Substitutions in an antibody Fv against a SET domain-containing protein

Target, a SET domain-containing protein: MDLHPPKKIKICEIKDKGRGVISTENIAQGEIIETCPLIILGEQDSQFIGEKSDTLRHYHLYQQKFNRNCIMLGYASLYNHSFEPNSDIEYENDPKAKILIFRAIKDIGVGEEITWDYNFDNNIVEFMPANQNE

Starting Fv, with its heavy chain (HC) and light chain (LC) each numbered sequentially: VH: DVKLVESGGGLVKPGGSLKLSCAASGFKVKHYQMSWVRQTPEKRLEWVAIISSRNNEKYYSDSVKGRFTISRDNAKNTLYLQMSSLKSEDTAMYYCTRGDIIQGREPGRSYWGQGTSVTVSS VL: DIQMTQSPASLSASVGETVTITCRASGNIGFQLAWYQQKQGKSPQLLVYNVFFRADGVPSRFSGSGSGTQYSLKINSLQPEDFGSYYCQHTGINSWTFGGGTKLEIK

This is the structural model for those sequences.
């Protein structure tokens, strides 16, 4: 498994959204934007975030593939939401790999914000059901 | 303000048909997973059908598969449930629901309509 | 197919008490679990999602816990508005199922 740091993106202040991520070069449709290692959260950490955290609850995600809450390492925790996104997440082929891949689903120009649809896990996912390995 | 309003319920004989509607406002139905959930007279909650925002995939509970069809009209911002071959066990209050945005920077919320009553009786 | 077994079916308690409602899944569902409250004459409302996360506007006296196959909803210091019915739900898309419900009544 090869992990490559992203080279075509940077953090930027986005009007009315706080921090976001923009492209610094042209990114072609189908190109991998970023490969993100995951920190898989245990029960105590998930409980703390759900009950008490004001900040971390806005920067984590639930992933049905792993049936767990996760934090994405890299820039992708700062990508903002869009219902008309220019990127999408996908899983690595290895079912045990703890990474997410963000891929461009259309051409992205210099200065354009990287976005994805935060509704990903609410919408039927094509993945190995986690419960079938119990 | 997000709002879901169900209609089309009523009294119908076994074997009959009904089409339920759910008018949505405050959001676009195409952006969200939408579903129908019913509550029986015994107060049990049962999912009925789900339509995904992505690829418009449709899923049905075993109790209604082959008899019910979920659909949506994005231009009218309306969700539908076409029910046919109705049975007495289909008697329930039918709720339209919107799938929550439960990831990341969005707060978790639940949106259910008021329900529309369906009674299947001889 | 995942079945959700909720207990107790009925529970009587006084204002100020702490109560716990449990839900057992027939297989490992991880964090794919939500809790709903339904007051009489109203539609269900989300209380807790992904086991631990309170929905918007839900008071901190509500808390969820559990993993694997065993889950709980705890209500600290009951208030008059907390009486009603509670349902757990497995939120996996191919196995959306509800527990049988718990009616919480004033003692």
């Amino acid at each position: 498994m090869d992990l490559h740091p992203p080279k075509k993106i940077k953090i930027c202040e986005i009007k009315d959204k706080g921090r976001g991520v923009i492209s610094t070069e042209n990114i072609a449709q189908g190109e991998i934007i970023e490969t993100c290692p995951l920190i898989i959260l245990g029960e105590q950490d998930s409980q703390f975030i759900g009950e008490k955290s004001d900040t971390l609850r806005h920067y984590h995600l639930y992933q049905q593939k792993f049936n767990r809450n996760c934090i994405m390492l890299g820039y992708a925790s700062l990508y903002n939401h869009s219902f008309e996104p220019n990127s999408d997440i996908e899983y690595e082929n290895d079912p045990k790999a703890k990474i997410l891949i963000f891929r461009a689903i259309k051409d992205i120009g210099v200065g354009e914000e990287i976005t994805w649809d935060y509704n990903f896990d609410n919408n039927i996912v094509e993945f190995m059901p986690a419960n079938q390995n119990e | 303000d997000v709002k879901l309003v169900e209609s089309g319920g009523g009294l119908v004989k076994p074997g009959g048909s009904l089409k339920l509607s759910c008018a949505a406002s405050g959001f676009k139905v195409k952006h969200y997973q939408m579903s129908w959930v019913r509550q029986t007279p015994e107060k049990r909650l049962e999912w009925v059908a789900i339509i995904s925002s992505r690829n418009n995939e449709k899923y049905y509970s075993d109790s209604v598969k082959g008899r019910f069809t979920i659909s949506r009209d994005n231009a009218k911002n309306t969700l539908y449930l076409q029910m046919s071959s109705l049975k007495s066990e289909d008697t329930a209050m039918y709720y339209c629901t919107r799938g929550d945005i439960i990831q990341g920077r969005e707060p978790g919320r639940s949106y259910w309509g008021q329900g529309t009553s369906v009674t299947v009786s001889s | 197919d995942i079945q959700m077994t909720q207990s107790p079916a009925s529970l009587s308690a006084s204002v100020g008490e702490t109560v716990t409602i449990t839900c057992r899944a027939s297989g490992n569902i991880g964090f794919q679990l939500a809790w709903y409250q339904q007051k009489q004459g109203k539609s269900p409302q989300l209380l807790v999602y992904n086991v631990f996360f309170r929905a918007d506007g839900v008071p901190s006296r509500f808390s969820g816990s559990g993993s694997g196959t065993q889950y709980s909803l705890k209500i600290n210091s009951l208030q008059p508005e907390d009486f009603g019915s509670y349902y757990c739900q497995h939120t996996g898309i191919n196995s959306w199922t509800f527990g049988g419900g718990t009616k919480l009544e004033i003692k």

Every structure and binding outcome here comes from computation, not experiment.

Mutant 1 is HC His31Leu/Arg105Leu. HC His31, in CDR-H1, rests on target Phe83 and hydrogen-bonds through its backbone to Asn119. HC Arg105, in CDR-H3, lies against target Tyr59, Leu78 and Tyr118 and hydrogen-bonds to Asn80 and the Leu78 backbone. The pair is predicted to weaken binding, so the starting design remains the running best. The model cannot place this mutant reliably. Leucine cannot make arginine's side-chain hydrogen bonds, but either substitution could be responsible.

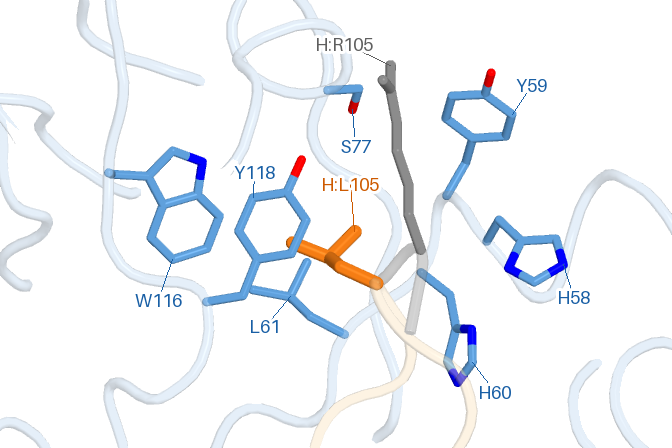
HC Arg105Leu near target Tyr59, Ser77 and Tyr118, with the old side chain gray, the new one orange and target residues blue. Here and below, any dashes link polar atoms that lie close in one sampled model; the description keeps to bonds found in a majority of the models.

Mutant 2 is LC Phe31Ile, in CDR-L1, where the phenylalanine contacts target Glu43, Ser46, Tyr62 and Arg68 and its backbone bonds to Asn67. Predicted binding is about the same, and the substitution is not kept. Isoleucine touches only target Tyr62, suggesting that the ring's other contacts add little.

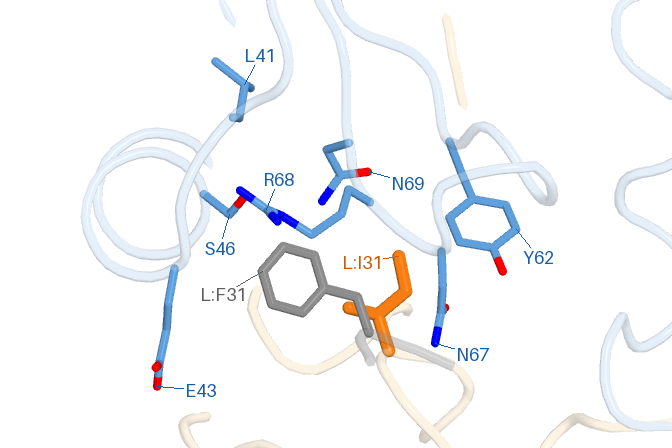
LC Phe31Ile beside target Glu43, Ser46, Tyr62 and Arg68.

Mutant 3 is LC Phe53Gly/Thr91Ile. LC Phe53, in CDR-L2, sits against target Ile49, Gly50, Arg57, His60 and Asn69, while LC Thr91, in CDR-L3, has no stable contact. This mutant is a far poorer predicted binder and is dropped. Its docking is uncertain. Removing a well-packed ring is the likelier cause, though the two substitutions are not separated.

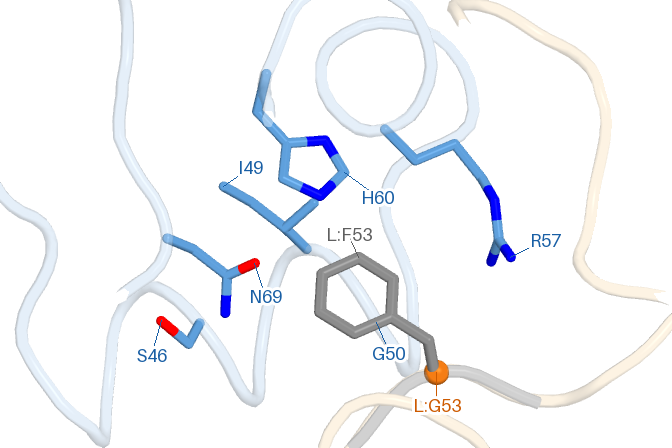
LC Phe53Gly, overlaid on the earlier design's pose, near target Ile49, Gly50, Arg57 and His60.

Mutant 4 is HC Ser52Lys with LC Gln32Asp. HC Ser52, in CDR-H2, grazes target Ile124, and LC Gln32, in CDR-L1, brushes Tyr62, Gln64 and Asn67. The combination is computed to be favorable and becomes the running best. HC Lys52 contacts target Asp121, an opposite charge, and LC Asp32 hydrogen-bonds to target Tyr62 and Asn67. The binder shifts, gaining a bond from the LC Thr91 backbone to target Gln64 while losing some contacts elsewhere. Better polar pairing may explain the gain, but neither substitution can take sole credit.

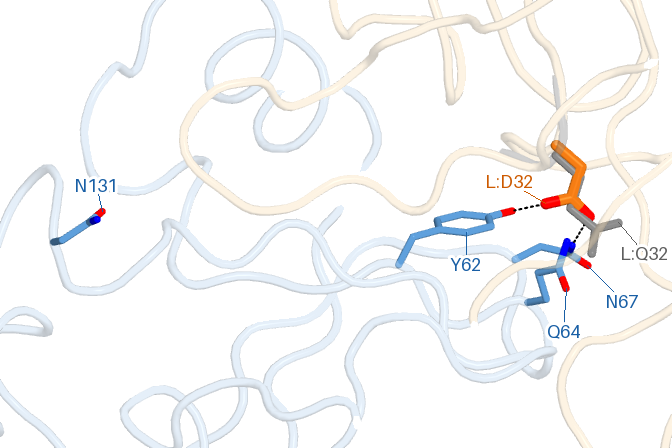
LC Gln32Asp beside target Tyr62, Gln64 and Asn67.

Mutant 5 is HC Tyr32Phe with LC Phe53Trp. HC Tyr32, in CDR-H1, leans on target Phe83, and LC Phe53 occupies its patch around target Ile49 and His60. By the model, this mutant is less likely to bind, and it is set aside. HC Phe32 keeps its contact, but LC Trp53 loses target Asn69 and Glu126. The pose moves, and LC Tyr49 loses a hydrogen bond to target Arg57. The larger ring may fit poorly, although the missing HC hydroxyl could also matter.

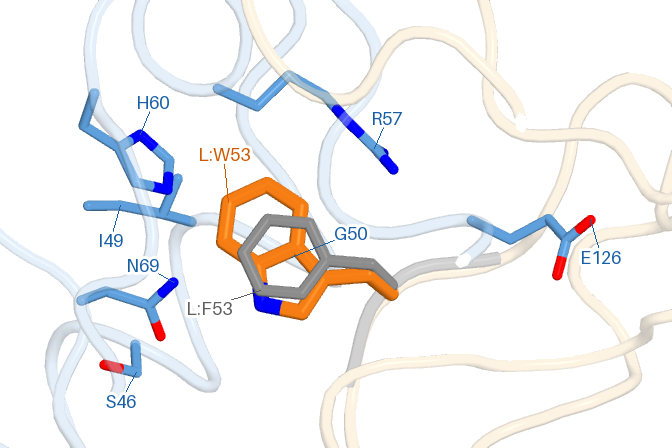
LC Phe53Trp among target Ile49, Gly50, Arg57 and His60.

Mutant 6 is HC Ser53Asn, at a CDR-H2 position in light contact with target Asn119 and Asp121. The model sees essentially no change in binding, so serine stays. Asparagine reaches the backbone of target Asn119 with a hydrogen bond, which perhaps only repays the cost of displacing water.

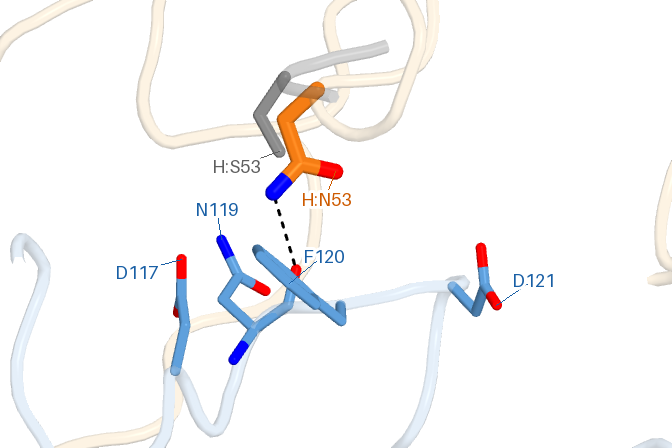
HC Ser53Asn near target Asn119 and Asp121.

Mutant 7 is HC Ile101Met/Ile102Ser, in CDR-H3. HC Ile101 rests on target Tyr118 and Asn119, and HC Ile102 on Glu126. The pair is computed to be roughly neutral and is not carried forward. Neither new residue holds a contact, while LC Phe31 gains a backbone bond to target Asn67. The isoleucines appear dispensable, unless that gain masks their loss.

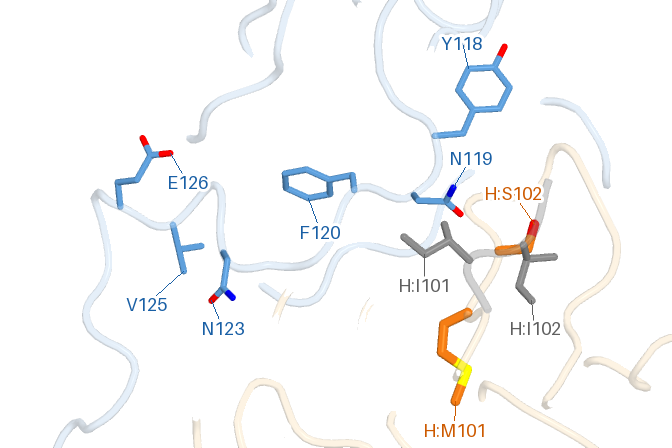
HC Ile101Met/Ile102Ser near target Tyr118, Asn119 and Glu126.

Mutant 8 is LC Phe31Tyr, adding a hydroxyl to the ring that contacts target Glu43, Ser46, Tyr62 and Arg68. It is predicted to strengthen binding greatly and becomes the running best. The tyrosine lies against target Tyr62 and Asn67, and neighboring LC Asp32 now packs against Gln64. A more polar ring may suit this surface, but no new hydrogen bond appears, and the contacts do not explain so large a gain.

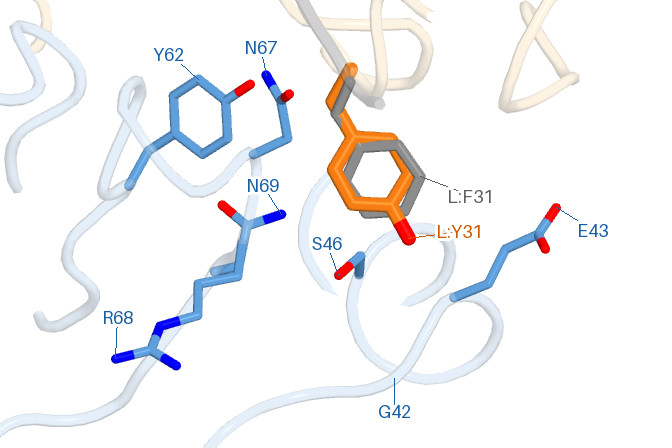
LC Phe31Tyr beside target Tyr62, Asn67 and Arg68.

Mutant 9 is LC Phe53Tyr, adding a hydroxyl to the ring set against target Ile49, Gly50, Arg57 and His60. The substitution is computed to be unfavorable, and phenylalanine stays. Tyrosine keeps those contacts and hydrogen-bonds to target His60, but the binder shifts: LC Tyr31 gains target Arg68 and LC Asn50 loses Tyr62. Accommodating the hydroxyl probably costs more than its bond returns.

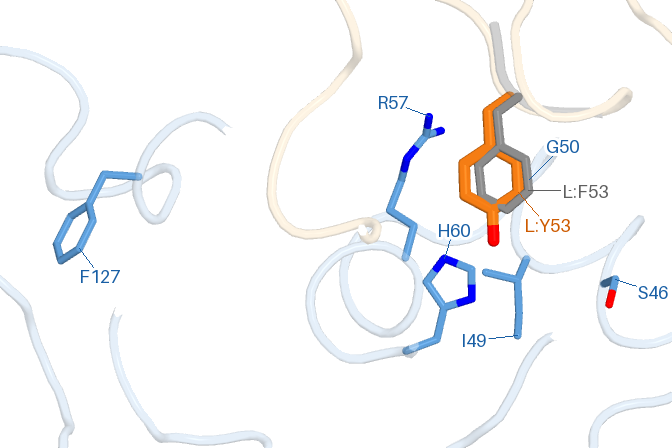
LC Phe53Tyr among target Ile49, Gly50, Arg57 and His60.

Mutant 10 is LC Asp32His/Tyr49Asn. LC Asp32 hydrogen-bonds to target Tyr62 and Asn67, and LC Tyr49, in the framework, to Arg57. The pair is predicted to weaken binding sharply and is discarded. Histidine keeps the bond to target Tyr62 but not Asn67, and asparagine seems too short to reach Arg57. The LC Thr91 bond to target Gln64 also disappears. These polar losses probably add up, in unknown shares.

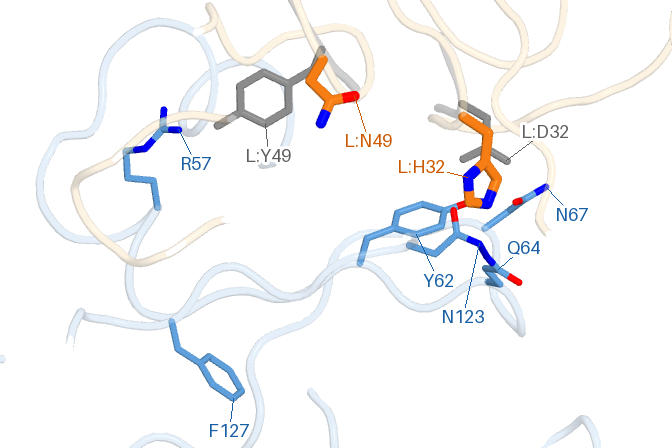
LC Asp32His/Tyr49Asn near target Arg57, Tyr62, Gln64 and Asn67.

Mutant 11 is LC Gly30Ala/Phe53Asn. LC Gly30, in CDR-L1, skims target Asn67, while LC Phe53 covers its usual patch. The model finds this mutant much less likely to bind, leaving the running best unchanged. Alanine contacts target Asn67, but asparagine only grazes Gly50 and His60. The pose shifts, breaking the bonds from LC Asp32 to target Asn67 and from LC Tyr49 to Arg57. Loss of the ring is a plausible cause, though alanine may contribute.

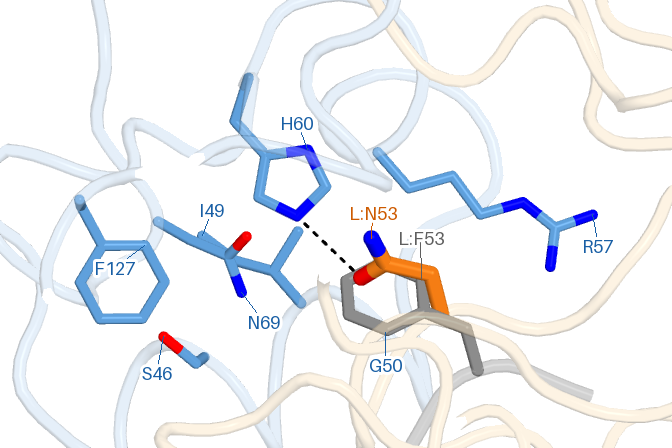
LC Phe53Asn near target Ile49, Gly50, Arg57 and His60.

Mutant 12 is HC Ile102Pro/Gly104Phe, in CDR-H3. HC Ile102 now only brushes target Glu126, and HC Gly104 has no lasting contact. The result is a better predicted binder and the new running best. Proline makes no stable contact, but phenylalanine nestles among target Tyr59, His60, Leu61, Met72, Ser77, Trp116 and Tyr118. The backbones of HC Gln103 and Arg105 gain bonds to target Tyr62 and His58, respectively. Filling this largely aromatic, hydrophobic pocket probably helps, and proline may also stiffen the loop.

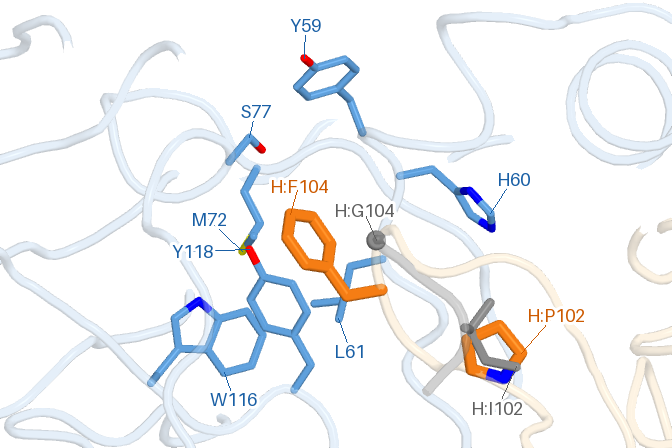
HC Ile102Pro/Gly104Phe, with the old binder overlaid on the new pose, near target Tyr59, Leu61, Met72, Trp116 and Tyr118.

Mutant 13 is HC Lys52Val/Phe104Ser. HC Lys52 is by now only lightly touching target Asp121, while HC Phe104 fills the pocket. The pair is computed to be strongly unfavorable and is not kept. Valine grazes target Asp121 and Val125, and HC Arg54 loses its backbone bond to Asp121. Serine bonds to the target His60 backbone but packs only against Trp116. Emptying the pocket is the likely main cost, though this mutant does not isolate it.

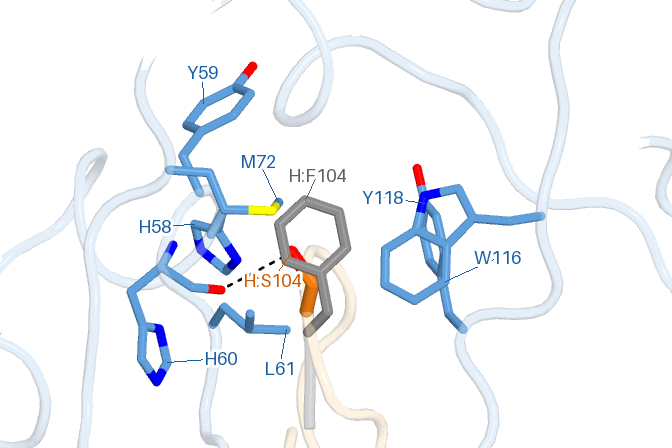
HC Phe104Ser among target His60, Leu61, Trp116 and Tyr118.

Mutant 14 is LC Tyr49Arg, replacing the framework residue that hydrogen-bonds to target Arg57. Binding is predicted to weaken, so tyrosine is retained. The new arginine finds no stable partner, and HC Glu106 loses contact with target Tyr118. As with asparagine here, the bond to target Arg57 is gone, and like charges may also repel.

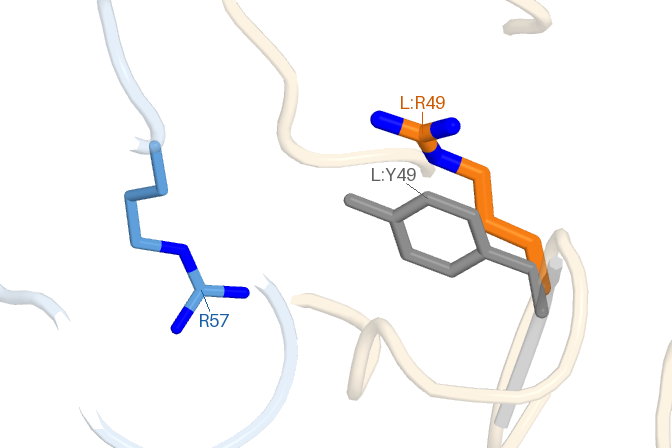
LC Tyr49Arg near target Arg57.

Mutant 15 is LC Tyr31Thr, replacing the ring that lies against target Tyr62 and Asn67. It is a poorer predicted binder, and the running best stands. Threonine touches and hydrogen-bonds to target Tyr62 but loses Asn67. Since isoleucine earlier matched phenylalanine and tyrosine surpassed it, the advantage seems to need ring and hydroxyl together.

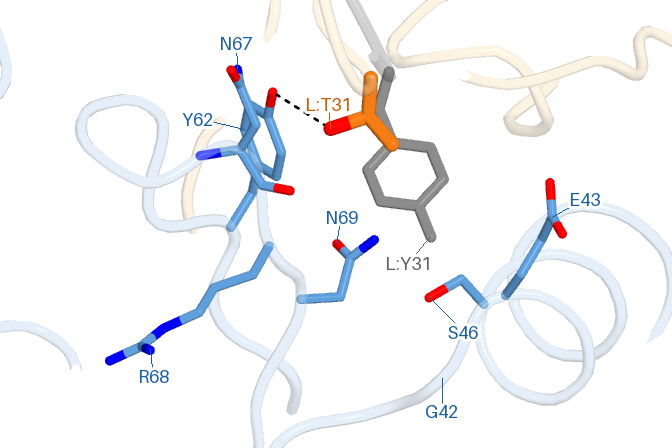
LC Tyr31Thr beside target Tyr62 and Asn67.

The best design overall is mutant 12, carrying HC Ser52Lys/Ile102Pro/Gly104Phe and LC Phe31Tyr/Gln32Asp. It is a far better predicted binder than the start, with a confidently modelled interface.

Final sequence: VH: DVKLVESGGGLVKPGGSLKLSCAASGFKVKHYQMSWVRQTPEKRLEWVAIIKSRNNEKYYSDSVKGRFTISRDNAKNTLYLQMSSLKSEDTAMYYCTRGDIPQFREPGRSYWGQGTSVTVSS VL: DIQMTQSPASLSASVGETVTITCRASGNIGYDLAWYQQKQGKSPQLLVYNVFFRADGVPSRFSGSGSGTQYSLKINSLQPEDFGSYYCQHTGINSWTFGGGTKLEIK

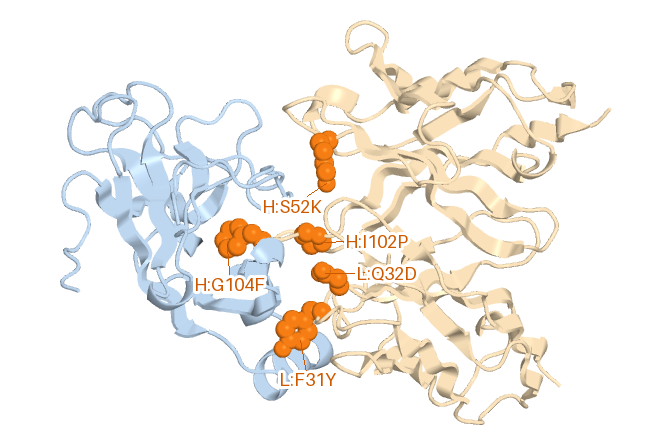
The whole final complex, with the target pale blue, the binder pale orange and side chains that differ from the start as orange spheres.

The predictions favor well-fitted rings supported by polar contacts. HC 104 appears to want a large hydrophobic ring for the target pocket around Tyr59, Leu61, Met72 and Trp116, with HC Arg105 alongside bonding to target Ser77, Asn80 and Tyr118. Against target Tyr62, Gln64 and Asn67, the model prefers tyrosine at LC 31 and a short hydrogen-bond acceptor, aspartate, at LC 32. The target patch around Ile49, Gly50 and His60 suits phenylalanine at LC 53, and target Arg57 suits tyrosine at LC 49. The clearest evidence is for LC 31, 49 and 53, where single substitutions test the preference. HC 53, 101 and 102 look more tolerant.

The predictions argue against shrinking the anchoring rings, enlarging LC Phe53, or placing a positive charge beside target Arg57. They also warn against trading good packing or a settled pose for one extra hydrogen bond.